Researcher: The starting design is a nanobody against a predicted proline hydroxylase from Neisseria.

Target: MKINTNNIQCNKIPFPHAFSKNFLDGQQAKDILEWLEIAPWHLTVTDFYSQYEFLLDIQNVPKNLQFLISDETKQRLKNLMENLFSCRLKDTVEIVAHRLLDNQIIKIHNDYIEEADFEAESHRLLIQLNHGWSADNGGYLMIFNSKNPQDIANIILPEHRSMFAFEISKESHHAVSKIYSGCRYTLIFNFYRII

Starting nanobody: EVQLVESGGGLVQPGGSLTLSCAASGSTSIPRIMAWYRQAPGKKRELVAGIRGSGLIKYMDSVKGRFTISRDNAKNSVYLQMNSLRAEDTAVYYCAALELNRRPITQENLYWGQGTLVTVSS

This is the structural model for those sequences.
């Protein structure tokens, strides 16, 4: 995976997160987006969102894009995340694709899981694949100071090739605003803290 | 809706081995987690082993080193190889699956199979 780690903006408030424009190589972003437009999407409906998603695996990733699930890619992103958040992470990286369509929304939530039978992800890195996305499309990543949806800390346009990463906690309140037009694609890399 | 079908339960002597299998159908996606739970008479249902699509594995302490979980994502199937079986392993074993939603990982958010009885007795 070809990534640009220059100009990553790191913030600790309202919770630890990082943002970068032009993170993913332009040609790789184009190739991934072309695949996502024809990928095996599955609709998931929960209390706070309705969206399309699938787990990336060797069975469903085209051969020319299998670098996405390679040990080299996973290790490189793990090392980046360890540096950004001053933490130690397991070698395991779970990769999921998301698609939001018109009128879909993700309500405010924090992704924090308490008292789980399974080890919960501790950190997340998102890559946006949204060529030509503008303010009129909607689908902003919204960050909140609290669980109160009026307490907005930042609004981030899901620009093509951009990256957003964060530490999952009780304070990591975020949402995705309504999509007015277009298909909003996101690759999500899930990481697990070494305790 | 996801349907889970277990197989491989039965009667086995202490120290013996048994392989449980579970196939998921009715879903076109790879489940985020596939797992085995068990419930002994008069006890709460408890996690035995779980495996994520990425291959991350968890075992309960009492089975670690004796049981091996594996999954075949192409077949949407999970397997539990049980070795060195003990009387306390006697239970109904349930296959469970979690789809890719972001809901809390609790037993009420899992899809469940009907269960398969494992009896470890002389």
């Amino acid at each position: 995976m070809k990534i640009n780690t220059n100009n990553i903006q790191c913030n600790k408030i309202p919770f630890p997160h990082a943002f970068s424009k032009n993170f993913l190589d332009g040609q790789q972003a184009k190739d991934i987006l072309e695949w996502l437009e024809i990928a095996p999407w599955h609709l998931t409906v929960t209390d706070f969102y309705s969206q399309y998603e699938f787990l990336l695996d060797i069975q469903n990733v085209p051969k020319n894009l299998q670098f996405l699930i390679s040990d080299e890619t996973k290790q490189r992103l793990k090392n980046l995340m360890e540096n950004l958040f001053s933490c130690r992470l397991k070698d395991t990286v779970e990769i999921v694709a998301h698609r939001l369509l018109d009128n879909q929304i993700i309500k405010i939530h924090n992704d924090y899981i308490e008292e789980a039978d399974f080890e919960a992800e501790s950190h997340r890195l998102l890559i946006q694949l949204n060529h030509g996305w503008s303010a009129d499309n909607g689908g902003y990543l919204m960050i909140f100071n609290s669980k109160n949806p009026q307490d907005i800390a930042n609004i981030i346009l899901p620009e093509h090739r951009s990256m957003f990463a964060f530490e999952i906690s009780k304070e990591s309140h975020h949402a995705v605003s309504k999509i007015y037009s277009g298909c909003r694609y996101t690759l999500i890399f899930n990481f697990y803290r070494i305790i | 809706e996801v349907q889970l079908v277990e197989s491989g339960g039965g009667l086995v002597q202490p120290g013996g081995s048994l392989t449980l299998s579970c196939a998921a159908s009715g879903s076109t996606s790879i489940p985020r987690i596939m797992a085995w739970y068990r419930q002994a008479p008069g006890k709460k249902r408890e996690l035995v082993a779980g495996i994520r699509g990425s291959g991350l594995i968890k075992y309960m302490d009492s089975v670690k080193g004796r049981f091996t979980i594996s999954r075949d994502n192409a077949k949407n199937s999970v397997y539990l190889q049980m070795n060195s079986l003990r009387a306390e392993d006697t239970a109904v074993y349930y296959c469970a699956a979690l789809e890719l939603n972001r809901r809390p990982i609790t037993q009420e958010n899992l899809y469940w199979g009907q269960g398969t009885l494992v009896t470890v007795s002389s």

How does it sit?

Modeller: CDR1 lies against target His42, Leu55 and Asp57, and CDR2 against Glu94 and Tyr192. CDR3 covers the target strand from Glu53 to Leu55, while framework and CDR residues surround the target loop bearing Asp117 and Phe118. Numbering is sequential along each chain, not an antibody scheme. Every structure and binding effect here is computed, not measured.

Researcher: Binder Gly50, in CDR2, only grazes target Phe118. Is predicted binding gained or reduced with Gly50Met?

Modeller: Neither; it's about unchanged. Methionine meets target Phe118 and Glu119, but binder Ala35 and Leu47 lose Phe118, so gains and losses may cancel. The parent, meaning the best design so far, stays.

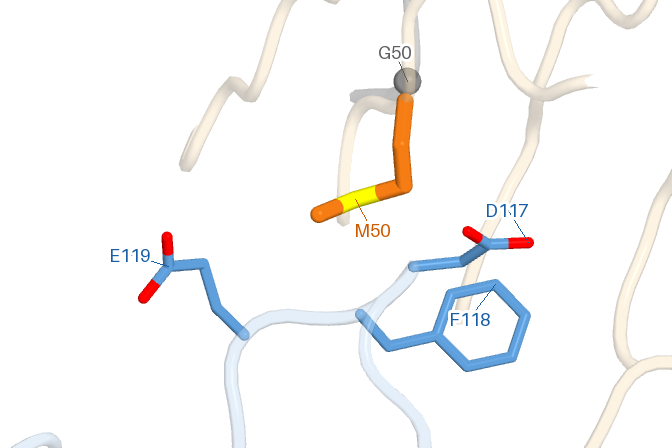
Gly50Met beside target Asp117, Phe118 and Glu119, with the old side chain gray, the new one orange and target residues blue. Here and below, any dashes link polar atoms that lie close in one sampled model; some don't hold up in repeat predictions, and the text doesn't count them.

Researcher: In CDR3, Leu100 rests on target Glu53, Phe54, Leu55 and Val96. Is the Leu100Arg mutant expected to bind worse?

Modeller: Yes, far worse, and it cannot be placed reliably. This largely hydrophobic patch probably resists burying a charge. Leucine stays.

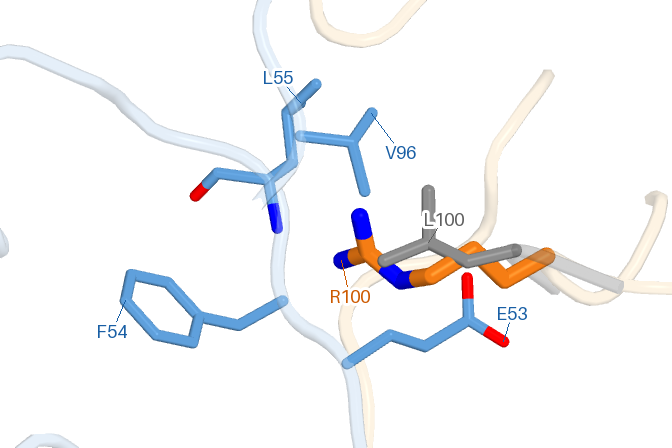
Leu100Arg with target Glu53, Phe54, Leu55 and Val96.

Researcher: Ser54 in CDR2 touches target Glu94. Is Ser54Ala predicted to bind more tightly than the parent?

Modeller: Yes, more tightly, and it becomes the parent. Alanine touches the same residue, so the contacts don't explain the gain; perhaps it avoids burying an unpaired hydroxyl.

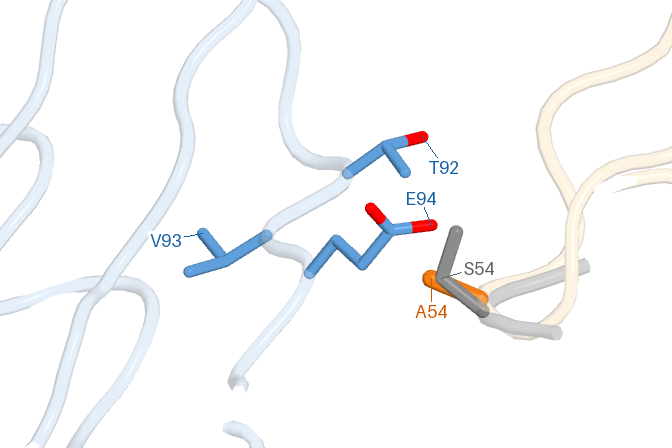
Ser54Ala with target Thr92, Val93 and Glu94.

Researcher: Ile105 in CDR3 lies against target Ile113 and Phe118. Is modelled binding gained or reduced with Ile105Tyr?

Modeller: Gained, so the swap is kept. Tyrosine retains those contacts, reaches target Ala120 and hydrogen-bonds to Glu121, while binder Ala74 gains a backbone hydrogen bond to target Gln59. A ring with a polar tip seems to suit this partly greasy, partly acidic loop.

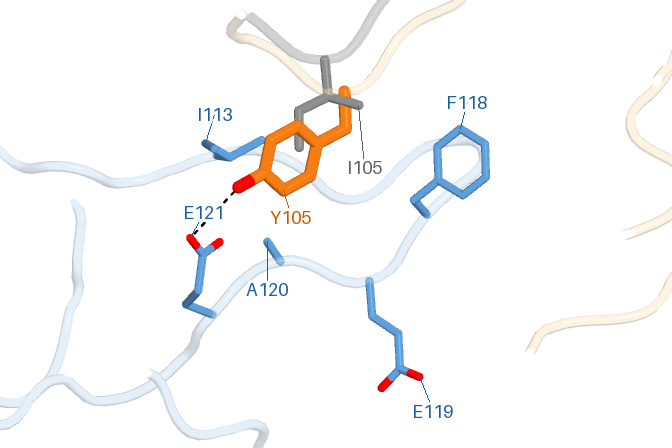
Ile105Tyr with target Ile113, Phe118, Ala120 and Glu121.

Researcher: Thr28 in CDR1 hydrogen-bonds to target His42. Should we expect Thr28Asp to bind worse?

Modeller: No, about equally, and the parent stands. Aspartate touches His42 without the hydrogen bond, suggesting that bond contributes little.

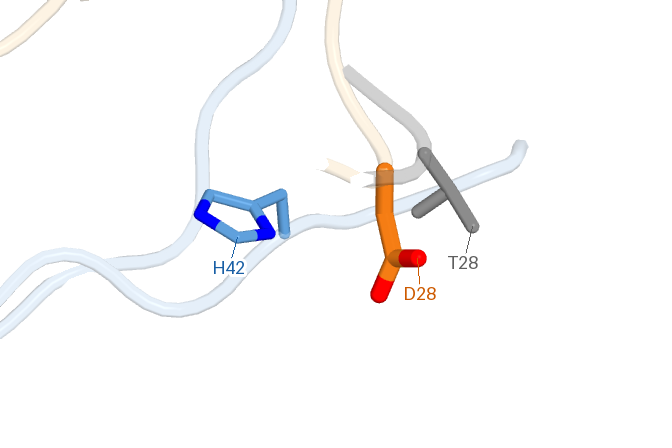
Thr28Asp with target His42.

Researcher: Ile30 in CDR1 contacts target Leu55, Asp57 and Gln59. Does Ile30Arg tighten predicted binding?

Modeller: No, it weakens it, so isoleucine stays. Arginine forms a salt bridge with target Asp57 but leaves Leu55, and binder Asn73 and Ala74 lose their hydrogen bonds to the target. The charge pair apparently cannot repay those losses.

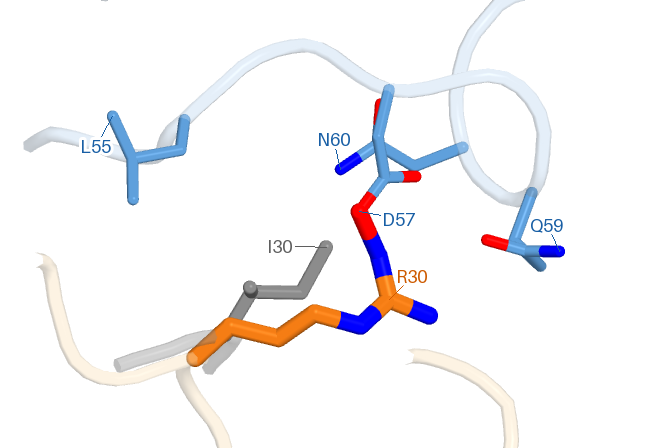
Ile30Arg with target Leu55, Asp57, Gln59 and Asn60.

Researcher: Leu56 in CDR2 sits on target Thr92, Glu119 and Tyr192. Is computed binding gained or reduced with Leu56Ile?

Modeller: Reduced, and the swap is dropped. Isoleucine misses target Glu119, and binder Tyr37 loses target Phe118. Branching nearer the backbone probably fits this surface less well.

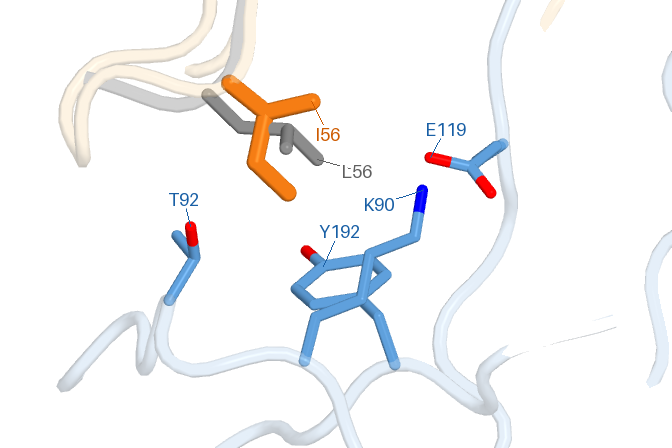
Leu56Ile with target Lys90, Thr92, Glu119 and Tyr192.

Researcher: Ser29 in CDR1 touches target His42, and Asn101 in CDR3 touches target Thr44. Is the Ser29Asn/Asn101Gly mutant predicted to bind worse?

Modeller: No, better, and both swaps carry forward. Asn29 keeps His42, while Gly101 only brushes the target around Thr44. Binder Arg103 gains a salt bridge to target Asp111, though binder Thr28 and Ala74 lose hydrogen bonds. Glycine may let CDR3 settle differently, but neither swap can be credited alone.

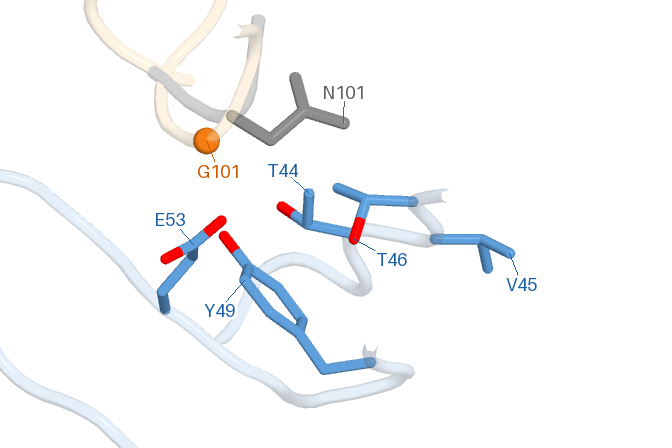
Asn101Gly with target Thr44, Thr46, Tyr49 and Glu53.

Researcher: Binder Asn29 now leans on target His42. Does Asn29Gln bind more tightly than the parent in the model?

Modeller: No, predicted binding is essentially unchanged, so asparagine stays. Glutamine also meets His42, and its extra length seems to add nothing. Binder Arg52 loses its hydrogen bond to target Tyr192.

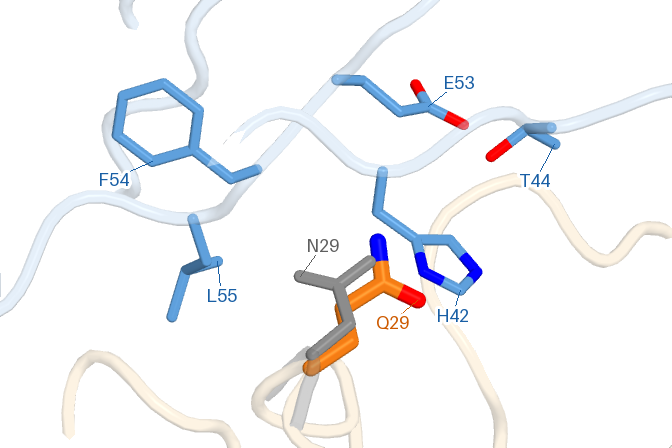
Asn29Gln with target His42, Thr44 and Glu53 through Leu55.

Researcher: Leu110 in CDR3 presses against target Phe118. Is predicted binding gained or reduced with Leu110Val?

Modeller: Greatly reduced; leucine stays. Valine makes no lasting target contact, binder Tyr37 loses Phe118, and binder Arg103 loses its bridge to target Asp111, although binder Arg102 finds new contacts. A short side chain branched at its beta carbon may unsettle the packing around Phe118.

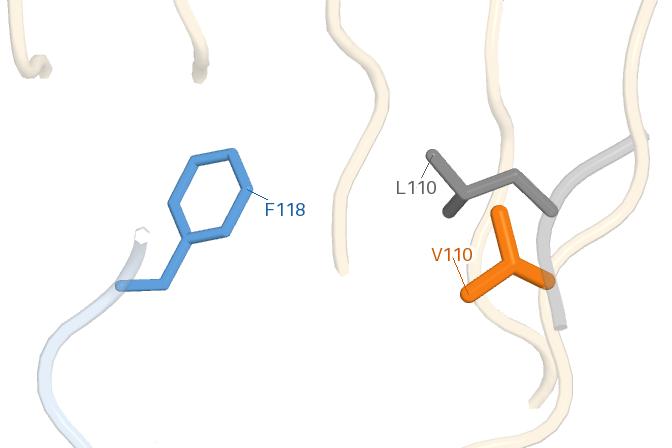
Leu110Val with target Phe118.

Researcher: Binder Ile30 touches target Leu55 and Asp57, while Thr106 in CDR3 has no stable partner. Is Ile30Met/Thr106Lys expected to bind worse?

Modeller: No, about equally, and neither swap is kept. Methionine preserves isoleucine's contacts and lysine forms a salt bridge with target Glu115, but binder Leu110 slips off target Phe118. The swaps may each be neutral or may offset one another.

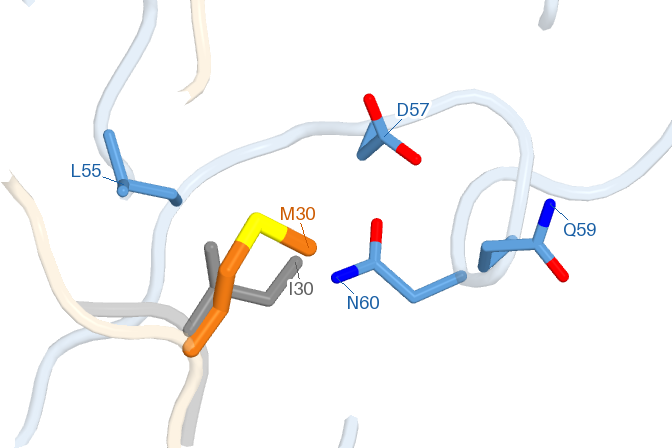
Ile30Met with target Leu55, Asp57, Gln59 and Asn60.

Researcher: Ile33 in CDR1 meets target Phe118. Arg103 in CDR3 lies on target Ile113 and pairs with Asp111 and Glu121, near the like-charged Arg124. Is Ile33Tyr/Arg103Ser predicted to bind more tightly?

Modeller: No, far more weakly, so the parent stands. Tyr33 still touches Phe118, but binder Ala35, Tyr37 and Leu47 lose it. Serine gives up the salt bridges, though binder Arg32 picks up target Glu121. Crowding by tyrosine, lost charge pairing or both could be responsible.

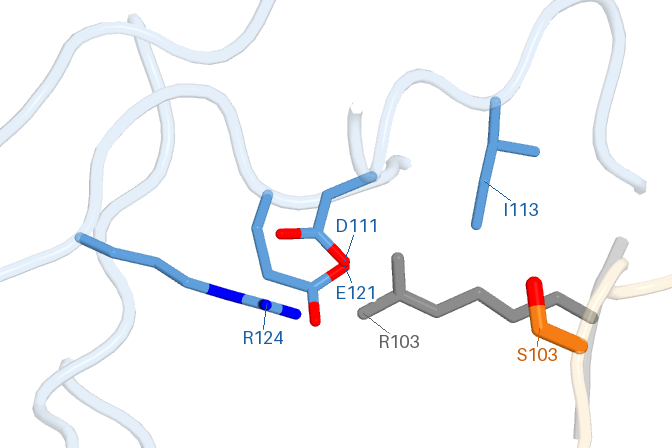
Arg103Ser with target Asp111, Ile113, Glu121 and Arg124.

Researcher: Returning to binder Leu110 on target Phe118, is computed binding gained or reduced with Leu110Phe?

Modeller: Neither; it's about the same, and leucine remains. Phenylalanine holds Phe118 while binder Ala35 and Tyr37 lose it, and binder Leu56 loses target Glu119. The larger ring may compensate for what it displaces.

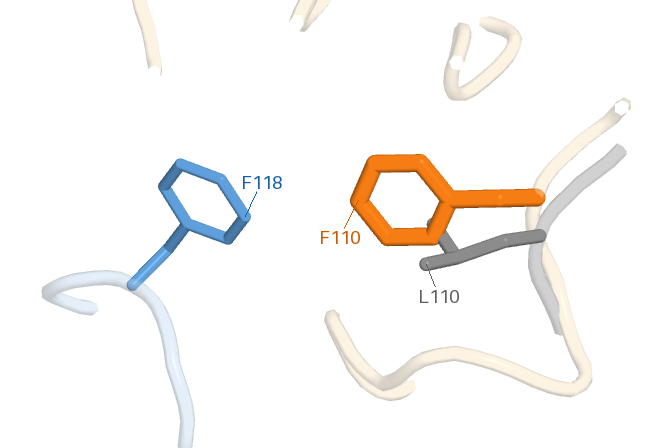
Leu110Phe with target Phe118.

Researcher: At that same contact with target Phe118, is the Leu110Ile mutant expected to bind worse?

Modeller: Yes, far worse, and it is dropped. Isoleucine has no consistent target contact and the nanobody shifts, with binder Tyr37 leaving Phe118 and binder Leu100 leaving target Leu55. Isoleucine matches leucine in size but shares valine's beta branching, so shape is the likely problem.

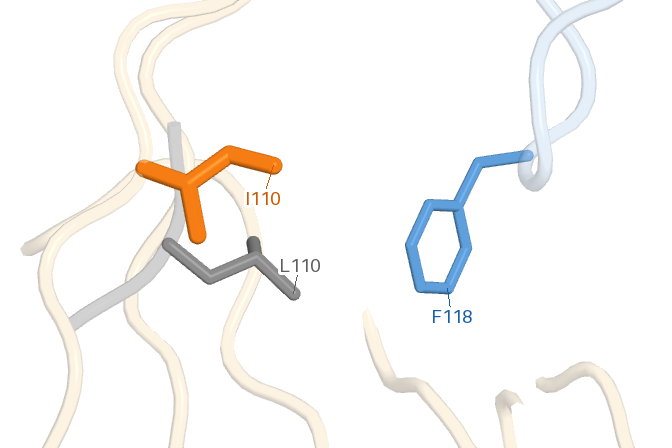
Leu110Ile with target Phe118.

Researcher: Glu99 in CDR3 makes no persistent target contact. Does Glu99Ser tighten modelled binding?

Modeller: No, it's essentially unchanged, and the parent stays. Serine doesn't engage the target either, which probably explains the indifference.

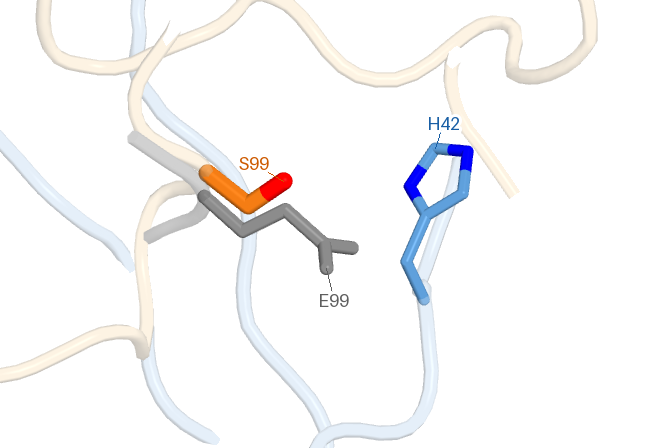
Glu99Ser with target His42.

Researcher: Arg52 in CDR2 forms salt bridges with target Glu94 and Glu121, and hydrogen-bonds to Tyr192 and the Glu119 backbone. Is predicted binding gained or reduced with Arg52Tyr?

Modeller: Gained, making this the parent. Tyrosine keeps the backbone hydrogen bond and nestles against target Phe118 and Tyr192. Aromatic packing seems to outweigh the lost salt bridges, including that between binder Arg103 and target Asp111.

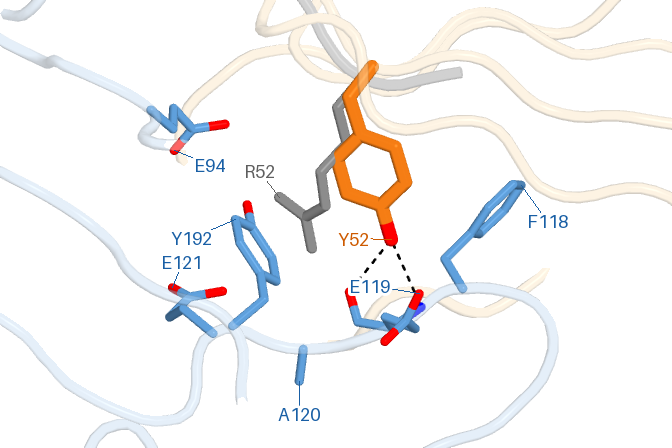
Arg52Tyr with target Glu94, Phe118, Glu119, Glu121 and Tyr192.

Researcher: Arg32 in CDR1 forms a salt bridge with target Glu94. Is Arg32Glu predicted to bind worse?

Modeller: Yes, far worse, with no dependable pose, so arginine stays. Reversing the charge probably turns attraction to this acidic surface into repulsion.

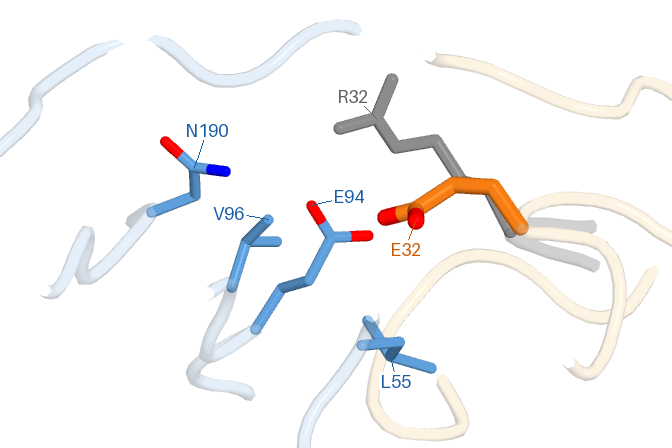
Arg32Glu laid onto the parent's pose, with target Leu55, Glu94, Val96 and Asn190.

Researcher: Which design comes out best overall?

Modeller: The one carrying Ser29Asn/Arg52Tyr/Ser54Ala/Asn101Gly/Ile105Tyr. It is predicted to bind far better than the start, with a confidently modelled interface.

Its sequence: EVQLVESGGGLVQPGGSLTLSCAASGSTNIPRIMAWYRQAPGKKRELVAGIYGAGLIKYMDSVKGRFTISRDNAKNSVYLQMNSLRAEDTAVYYCAALELGRRPYTQENLYWGQGTLVTVSS

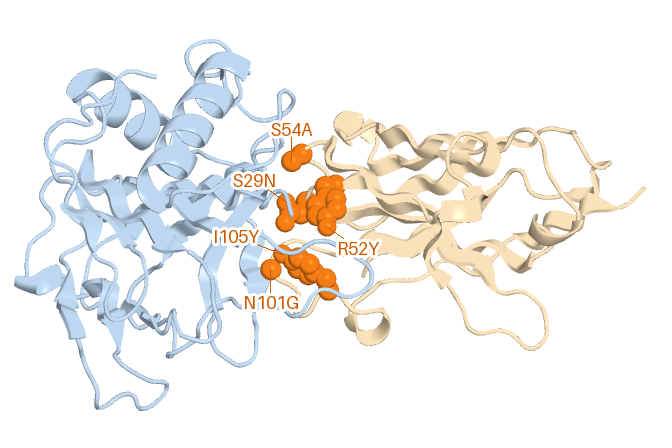
The final complex, with the target pale blue, the binder pale orange and side chains that differ from the start as orange spheres.

Researcher: What does this target want from a binder?

Modeller: The predictions favor enclosing target Phe118 in hydrophobic and aromatic side chains: binder Ile33, Ala35, Tyr37, Leu47, Tyr52, Tyr105 and Leu110. Tyrosine suits 52 and 105, probably because it both packs and hydrogen-bonds, and 110 takes leucine or phenylalanine. Alongside, binder Tyr37, Lys58 and Gln107 hydrogen-bond to target Asp117.

Around target Leu55 they favor nonpolar residues, binder Leu100 and Ile30. Facing target Glu94, they favor a positive Arg32 and a small Ala54, with Leu56 nearby. Binder Asn29 and Gly101 are supported only as a pair, while the single swaps at 28, 29, 50 and 99 matter little.

They disfavor arginine at binder positions 30 and 100, glutamate at 32, beta branching at 56 and 110, and the Ile33Tyr/Arg103Ser combination. Acidic as this site is, a new salt bridge does not guarantee better predicted binding, especially when it costs close packing.